The target is a STAS/SEC14 domain-containing protein from Sphingomonadaceae.

Target sequence: MIELKIDEPTGIIKAVGTGRWSIADVDAFFDKLEPIVANFRASGRPIRFLSDVTGADIQSPEVEARINAHSLQLHQPGDRSAVVVKNILHKAHARDAAVSPQAALFCSYSAAQTWLLAHDYKISA

Starting binder sequence: MTFEELKKDLKKKIKKYMKKLKKFIKLFKKKLPKDSKELKFAEKLYKQAKQVLDKLEKAEKMDELDKVQEELEEVEAKMEISKKVYEKYEKKAK

This is the structural model for those sequences.
């Protein structure tokens, strides 16, 4: 299952992925995502995407390749994408398998969110 | 990857980030007031990185490495903020 929402206070487009996914699950997700991204671009809003997959299984190579293909088509310079994985071993697997090559990989959801917003961050004491 | 390989990789990353932060702090001390928020933020972040390194050196289990990884990522994410400041004050030709 892959859920999608916009976090209006931050402008981050958030996804939560759980379990195992089919090709159809992936295609349906990106069918929902594409018009949202198009609307952000038309409005001059930056694309900052946060995928929480800490509850997901390791997906099949076919599913991983399908996600990467969609992501490559959607990506533009200046977009920031972060993927939050379960732990250090899952992060190592994602790196070795070249899963999400445009995305920054994190084990920490908090760090991923900070990283996505770093450009707009105001330093306070 | 083994526990020892992960620990070695994490140590390398932490030391790299500490080195970058020293470079940022050196410039900020040169270009900014002693009490600037940007300098204080970078100095606090260097201390945080040092604490992560100390925790890593004591780590004996994978779940401790997971915690170190998460804490290192907090340092990494915040370094992007200091990097933006660094690039602003470095932007002179030389």
């Amino acid at each position: 299952m892959i859920e999608l929402k916009i976090d209006e206070p931050t402008g981050i487009i958030k996804a939560v992925g759980t379990g195992r996914w089919s090709i159809a699950d992936v295609d349906a997700f990106f069918d929902k995502l594409e018009p949202i991204v198009a609307n952000f671009r038309a409005s001059g809003r930056p694309i900052r995407f946060l995928s929480d997959v800490t509850g997901a299984d390791i997906q099949s190579p076919e599913v991983e390749a399908r996600i990467n293909a969609h992501s490559l088509q959607l990506h533009q310079p200046g977009d920031r994408s972060a993927v939050v994985v379960k732990n250090i071993l899952h992060k190592a697997h994602a790196r070795d398998a070249a899963v999400s090559p445009q995305a920054a990989l994190f084990c920490s959801y908090s760090a991923a969110q900070t990283w996505l917003l770093a450009h707009d961050y105001k330093i306070s004491a | 990857m083994t526990f020892e390989e992960l620990k070695k990789d994490l140590k390398k990353k932490i030391k790299k980030y500490m080195k970058k932060l020293k470079k940022f702090i050196k410039l900020f001390k040169k270009k900014l007031p002693k009490d600037s928020k940007e300098l204080k933020f970078a100095e606090k972040l260097y201390k945080q990185a040092k604490q992560v390194l100390d925790k890593l050196e004591k780590a004996e289990k994978m779940d401790e490495l997971d915690k170190v990884q998460e804490e290192l990522e907090e340092v990494e994410a915040k370094m992007e903020i200091s990097k933006k400041v660094y690039e602003k004050y470095e932007k002179k030709a030389k």

All structures and outcomes here are computed, reflecting how good each interface looks in prediction, and none has been tested by experiment.

## Mutant 1

We begin with E38I/E73Q in the binder, and predicted affinity falls sharply. In the starting design, our baseline, Glu73 on helix 3 forms a salt bridge with the target's Lys91 and hydrogen bonds with the backbone of Cys107 and Ser108. Glu38 on helix 2 only grazes target Ile123. The mutant has no reliable placement on the target. Losing the charge at 73 is a plausible cause, though the two mutations are not separated.

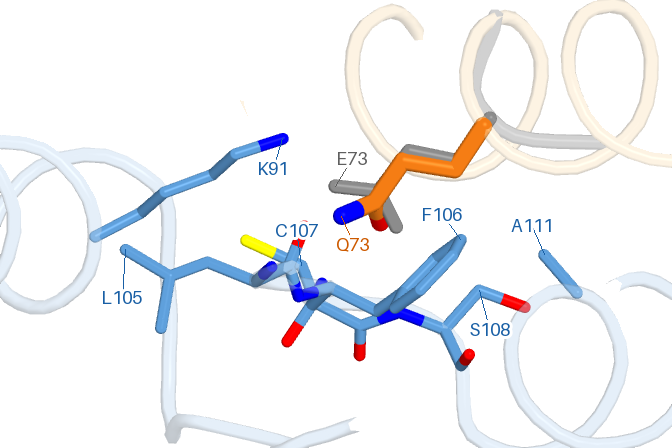
E73Q laid onto the earlier design's pose near Lys91, Cys107 and Ser108, with the old side chain gray, the new one orange and target residues blue. Each close-up shows one of several predicted models, with close polar atoms joined by dashes; the text follows the consensus of the predictions, so the two can differ.

## Mutant 2

L6M/E38H/A77F scores far below the baseline. The binder's Leu6, on helix 1, rests against target Ile88, and its Ala77, on helix 3, fits against Ala111, Thr114 and Trp115. After mutation, no convincing complex emerges. A phenyl ring may simply be too large for a space that suits a methyl group.

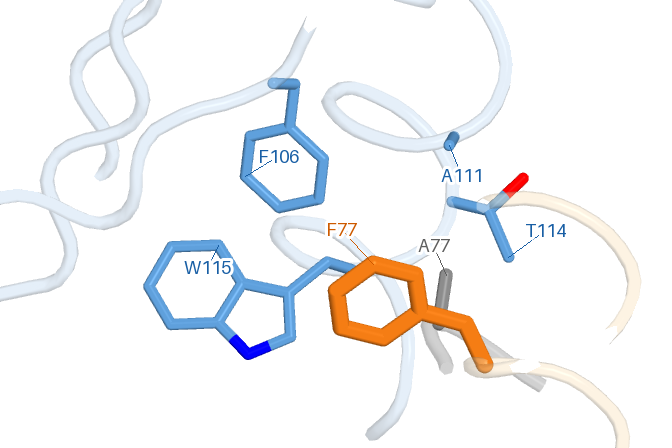
A77F with the target's Ala111, Thr114 and Trp115.

## Mutant 3

M1H/E70L is predicted to be beneficial. The binder's Met1 hardly reaches the target, whereas His1 lies against Ala92 and hydrogen bonds to Asp96. On helix 3, Leu70 covers target Cys107 and Ser108 as glutamate did, but without bringing a charge there. Binder Asp66 also gains packing with Ile88, while Glu74 loses some with Ser110. Either mutation could account for the gain, and both enter the baseline.

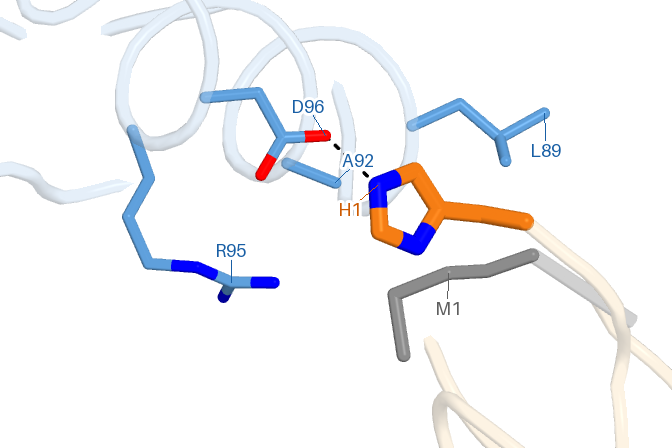
M1H with the target's Ala92 and Asp96.

## Mutant 4

With D9E/L10Y/E80R, predicted affinity drops steeply. On helix 1, Glu9 preserves the salt bridge to target Arg95, and Tyr10 still meets Ile88. The clearer change is on helix 3, where Glu80 pairs with the target's Arg80 and hydrogen bonds to His119. Arginine loses both interactions and retains only packing with Trp115. Placing one positive charge near another may be costly, as may the bulk of Tyr10.

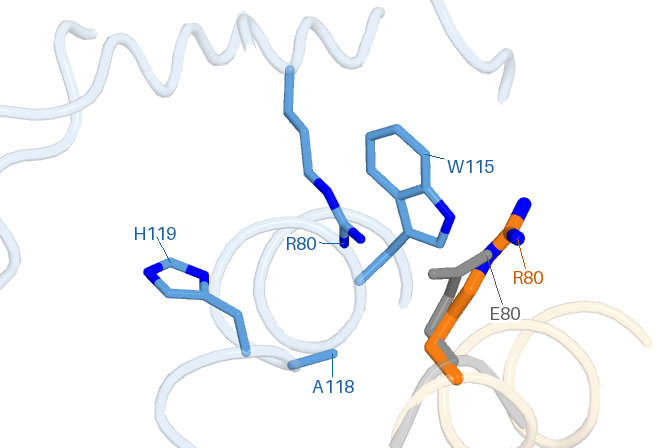
E80R with the target's Arg80, Trp115 and His119.

## Mutant 5

L65K/E74R/A77P is predicted to be strongly deleterious. All three sit on helix 3. In the baseline, Leu65 brushes target Ile88, Glu74 hydrogen bonds to Ser110, and Ala77 lies snugly against the helix bearing Trp115. The mutant cannot be positioned with confidence. Proline disrupts helical hydrogen bonding, which makes it a natural suspect, but the new positive charges could contribute.

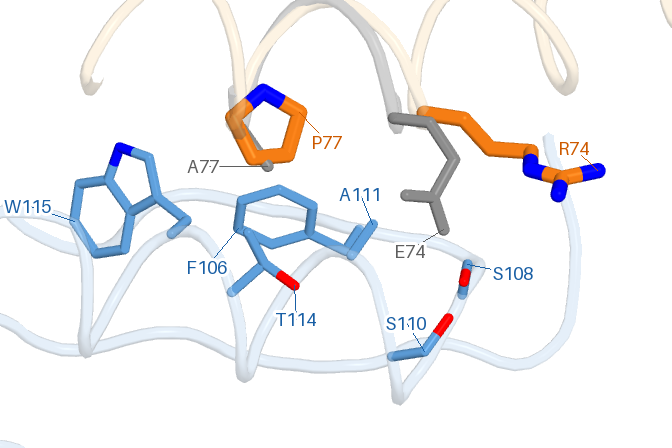
A77P and E74R with the target's Ser110, Ala111, Thr114 and Trp115.

## Mutant 6

H1N/L70E/E76L scores below the baseline. The binder's Asn1 holds neither of histidine's contacts with target Ala92 and Asp96. The restored Glu70 still touches Cys107 and Ser108, but binder Asp66 loses its packing with Ile88. Leu76 finds no stable partner where glutamate only skimmed Phe106 and Trp115. The decline supports the value of His1 and Leu70 without telling us which matters more.

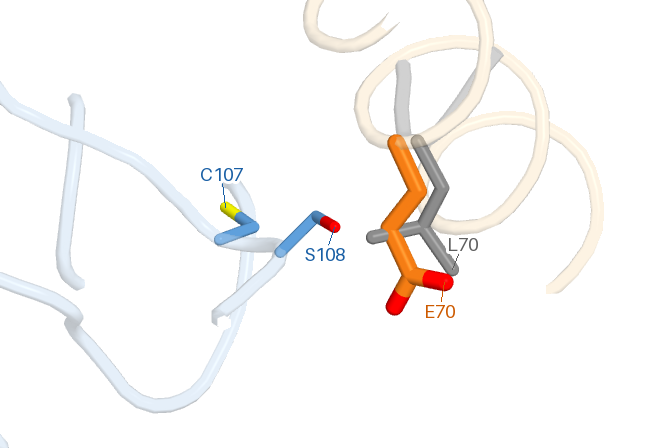
L70E with the target's Cys107 and Ser108.

## Mutant 7

K37M/Q69W is predicted to be very harmful. Lys37 on helix 2 hydrogen bonds to the backbone of target Ile123, a region that methionine scarcely reaches. On helix 3, Trp69 keeps glutamine's neighbors, Ile88, Lys91 and Cys107, but drops the hydrogen bond to Lys91. The binder's His1 and Leu10 also lose their contacts, suggesting that the large indole may push this end of the interface apart.

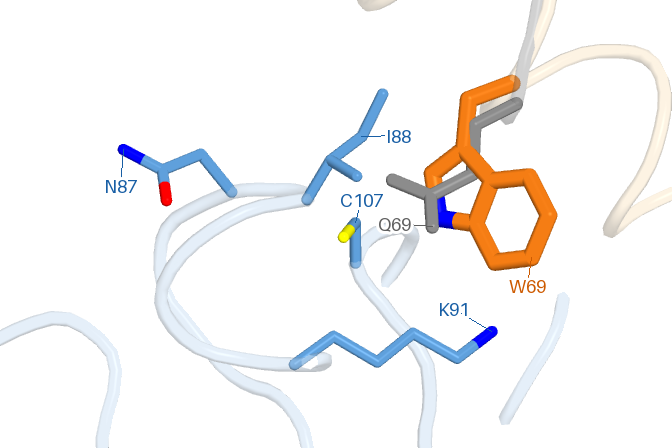
Q69W with the target's Ile88, Lys91 and Cys107.

## Mutant 8

L10I/Q69I/K84Q is predicted to be neutral, so the baseline stays. The binder's Ile10 still leans on target Ile88, and Gln84 on helix 3 still hydrogen bonds with His119. Ile69 retains only Cys107, while binder Met62 picks up Ile88. The hydrogen bond from position 69 to Lys91 thus appears dispensable, which points to size as the likelier problem with tryptophan.

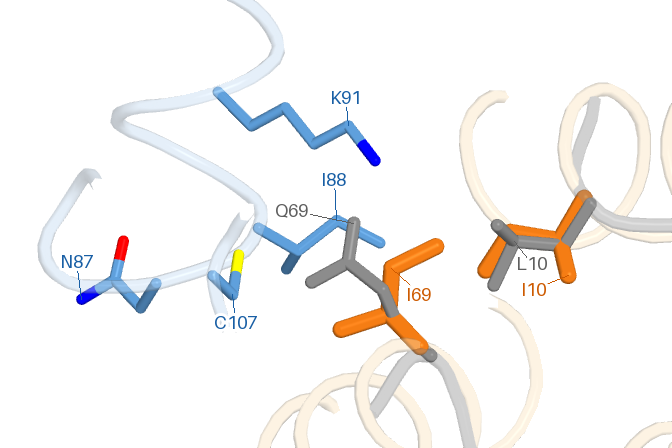
Q69I and L10I with the target's Ile88, Lys91 and Cys107.

## Mutant 9

With E73D/A77G/K84V, predicted affinity rises. The shorter Asp73 keeps the salt bridge to target Lys91 and the backbone hydrogen bonds to Cys107 and Ser108. Gly77 gives up most of alanine's packing, and Val84 trades a hydrogen bond for nonpolar contact with Ala118 as well as His119.

Nearby, the binder's Glu76 now packs against Phe106 and its Glu80 hydrogen bonds to Trp115, although Glu74 leaves Ala111. Smaller side chains may let helix 3 settle closer. We cannot credit any one mutation, and all three join the baseline.

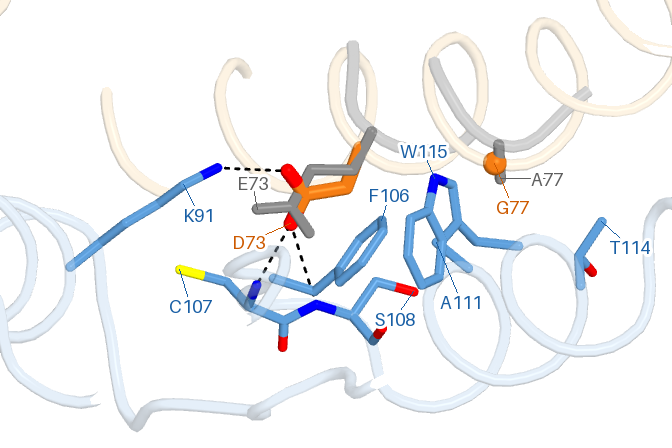
E73D and A77G with the target's Lys91, Cys107, Ser108 and Trp115.

## Mutant 10

D73Y/E76H/E80Q scores far below the new baseline. It removes three carboxylates from helix 3, including the partners of the target's Lys91 and Arg80, and yields no dependable binding pose. Tyrosine probably cannot reproduce aspartate's compact polar network. Like the earlier glutamine, it leaves position 73 uncharged, though again in the company of other mutations.

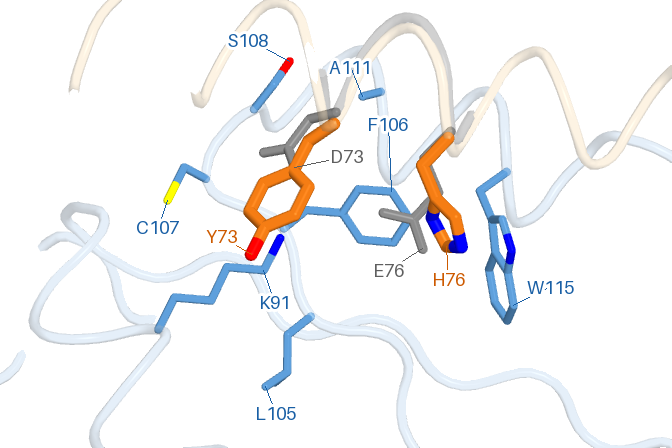
D73Y and E76H laid onto the earlier design's pose near the target's Lys91, Phe106, Cys107 and Ser108.

## Mutant 11

E76R/E80S leaves predicted affinity about level and is not kept. The binder's Arg76 stays on target Phe106 and adds a hydrogen bond to the Leu105 backbone, but approaches the like-charged Lys91. Ser80 gives up the salt bridge and the hydrogen bond to Trp115. On helix 2, Glu38 gains target Tyr121 as Lys37 loses its packing. Gains may offset losses, but the salt bridge at 80 does not look essential.

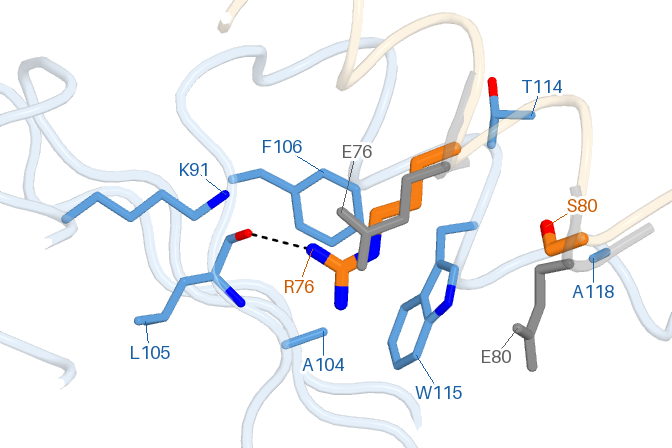
E76R and E80S with the target's Lys91, Leu105, Phe106 and Trp115.

## Mutant 12

K37G/E76K is predicted to be harmless but no better, and the baseline holds. The binder's Lys76 behaves like arginine, reaching the backbone of target Leu105 while sitting near Lys91. Gly37 gives up most of lysine's packing along target residues Ile123 to Ala125. That contact seems to contribute little, further implicating Trp69 in the outcome of K37M/Q69W.

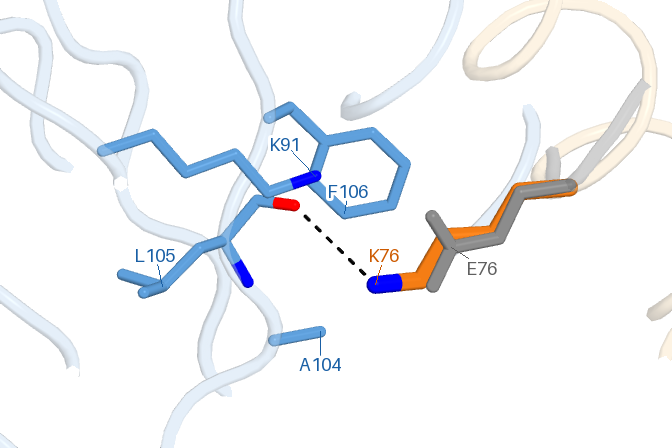
E76K with the target's Lys91, Leu105 and Phe106.

## Mutant 13

Predicted affinity falls a long way with K13Y/G77Y/E80F. On helix 1, Tyr13 removes a like-charge encounter with target Lys91 and packs against Arg95. Tyr77 contacts Ala111, Thr114 and Trp115, while Phe80 keeps its packing but loses glutamate's polar bonds. The binder's Glu74 also loses its hydrogen bond to Ser108. Despite the added packing, two rings on this face may hold helix 3 away from the target.

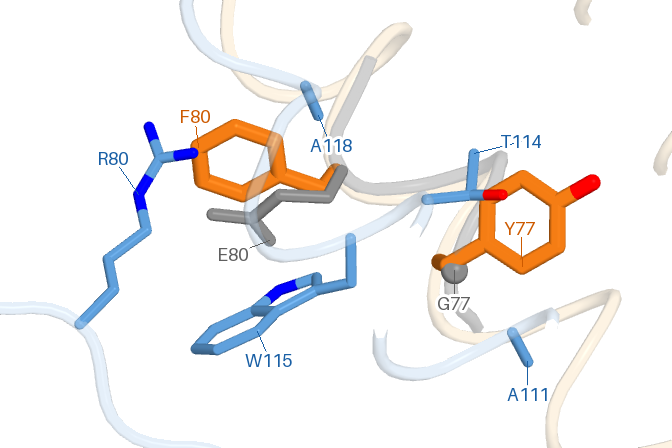
E80F and G77Y with the target's Arg80, Ala111, Thr114 and Trp115.

## Mutant 14

H1F/F41W scores about the same as the baseline and is not carried forward. The binder's Phe1 lies against target Ala92 and Asp96 without histidine's hydrogen bond. A ring may therefore be enough here, which would fit the weaker contacts of methionine and asparagine. Trp41 on helix 2 extends from Ile123 to Tyr121, with no net benefit for the pair.

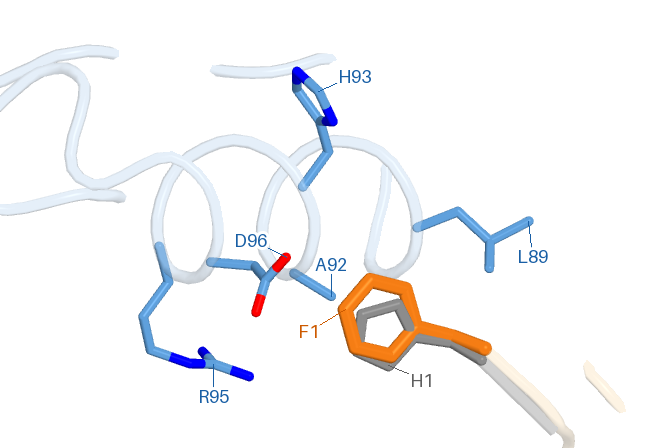
H1F with the target's Ala92 and Asp96.

## Mutant 15

F41I/K78R/E80Q makes little difference to predicted affinity, so the baseline remains. The binder's Ile41 loses target Ile123, although Glu38 and Val85 gain Tyr121. Arg78, like lysine, only grazes Thr114. Gln80 forfeits the salt bridge but still hydrogen bonds to Trp115. Since glutamine is tolerated here, the collapse of D73Y/E76H/E80Q more likely arises at 73 or 76.

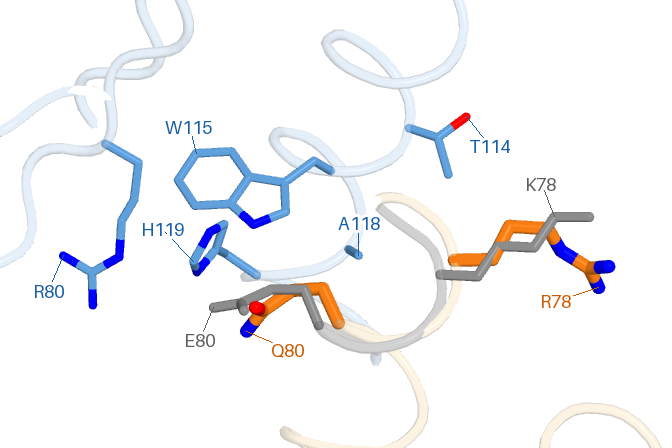
E80Q and K78R with the target's Arg80, Thr114 and Trp115.

## Mutant 16

L10A/D66E is predicted to be neutral and is not adopted. The binder's Ala10 no longer holds target Ile88. On helix 3, Glu66 keeps the hydrogen bond to that residue's backbone and adds packing with Asn87 and Ile88. Binder Leu65 also reaches Ile88, so neighbors may make up for the missing leucine.

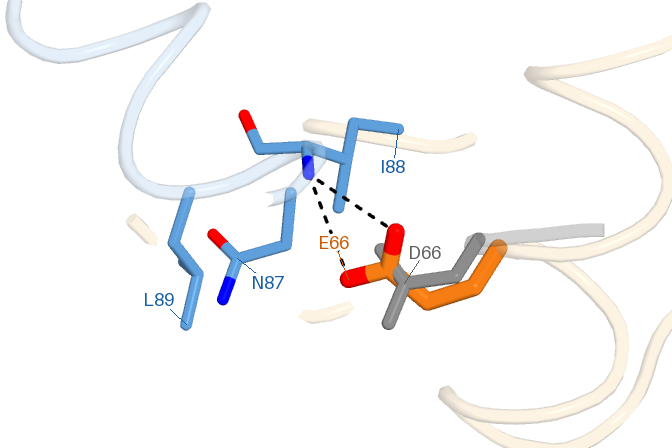
D66E with the target's Asn87, Ile88 and Leu89.

## What the predictions favor

The best design is mutant 9, carrying M1H/E70L/E73D/A77G/K84V. It scores above the starting design and has a confidently predicted interface.

Final binder sequence: HTFEELKKDLKKKIKKYMKKLKKFIKLFKKKLPKDSKELKFAEKLYKQAKQVLDKLEKAEKMDELDKVQLELDEVEGKMEISKVVYEKYEKKAK

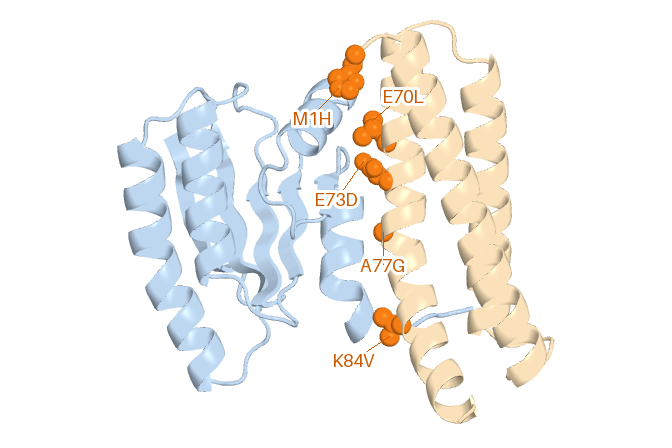
The whole final complex, with the target pale blue, the binder pale orange and side chains that differ from the start as orange spheres.

The predictions favor a binder whose helix 3 lies close along the target. At binder position 73, they favor a carboxylate that pairs with target Lys91 and hydrogen bonds to the Cys107 and Ser108 backbone. At 77, they favor glycine or alanine facing Ala111, Thr114 and Trp115. Around this core, the best design places leucine at 70 over Cys107, valine at 84 against Ala118 and His119, and Ile81 against Tyr121 and Ile123. Glu74 hydrogen bonds to the target's Ser108 and Ser110.

Toward the other end, a ring at binder position 1 suits target Ala92 and Asp96, and an acidic residue at 66 meets the backbone of Ile88, whose side chain is covered by aliphatic residues. Binder position 80 accepts glutamate, glutamine or serine, position 76 accepts long charged side chains of either sign, and 37 and 41 appear forgiving.

The things to avoid are losing the acid at 73, an aromatic ring or proline at 77, tryptophan at 69, and arginine or phenylalanine at 80. Each appears only alongside other mutations, so these warnings remain inferences, but every mutant carrying one has much lower predicted affinity.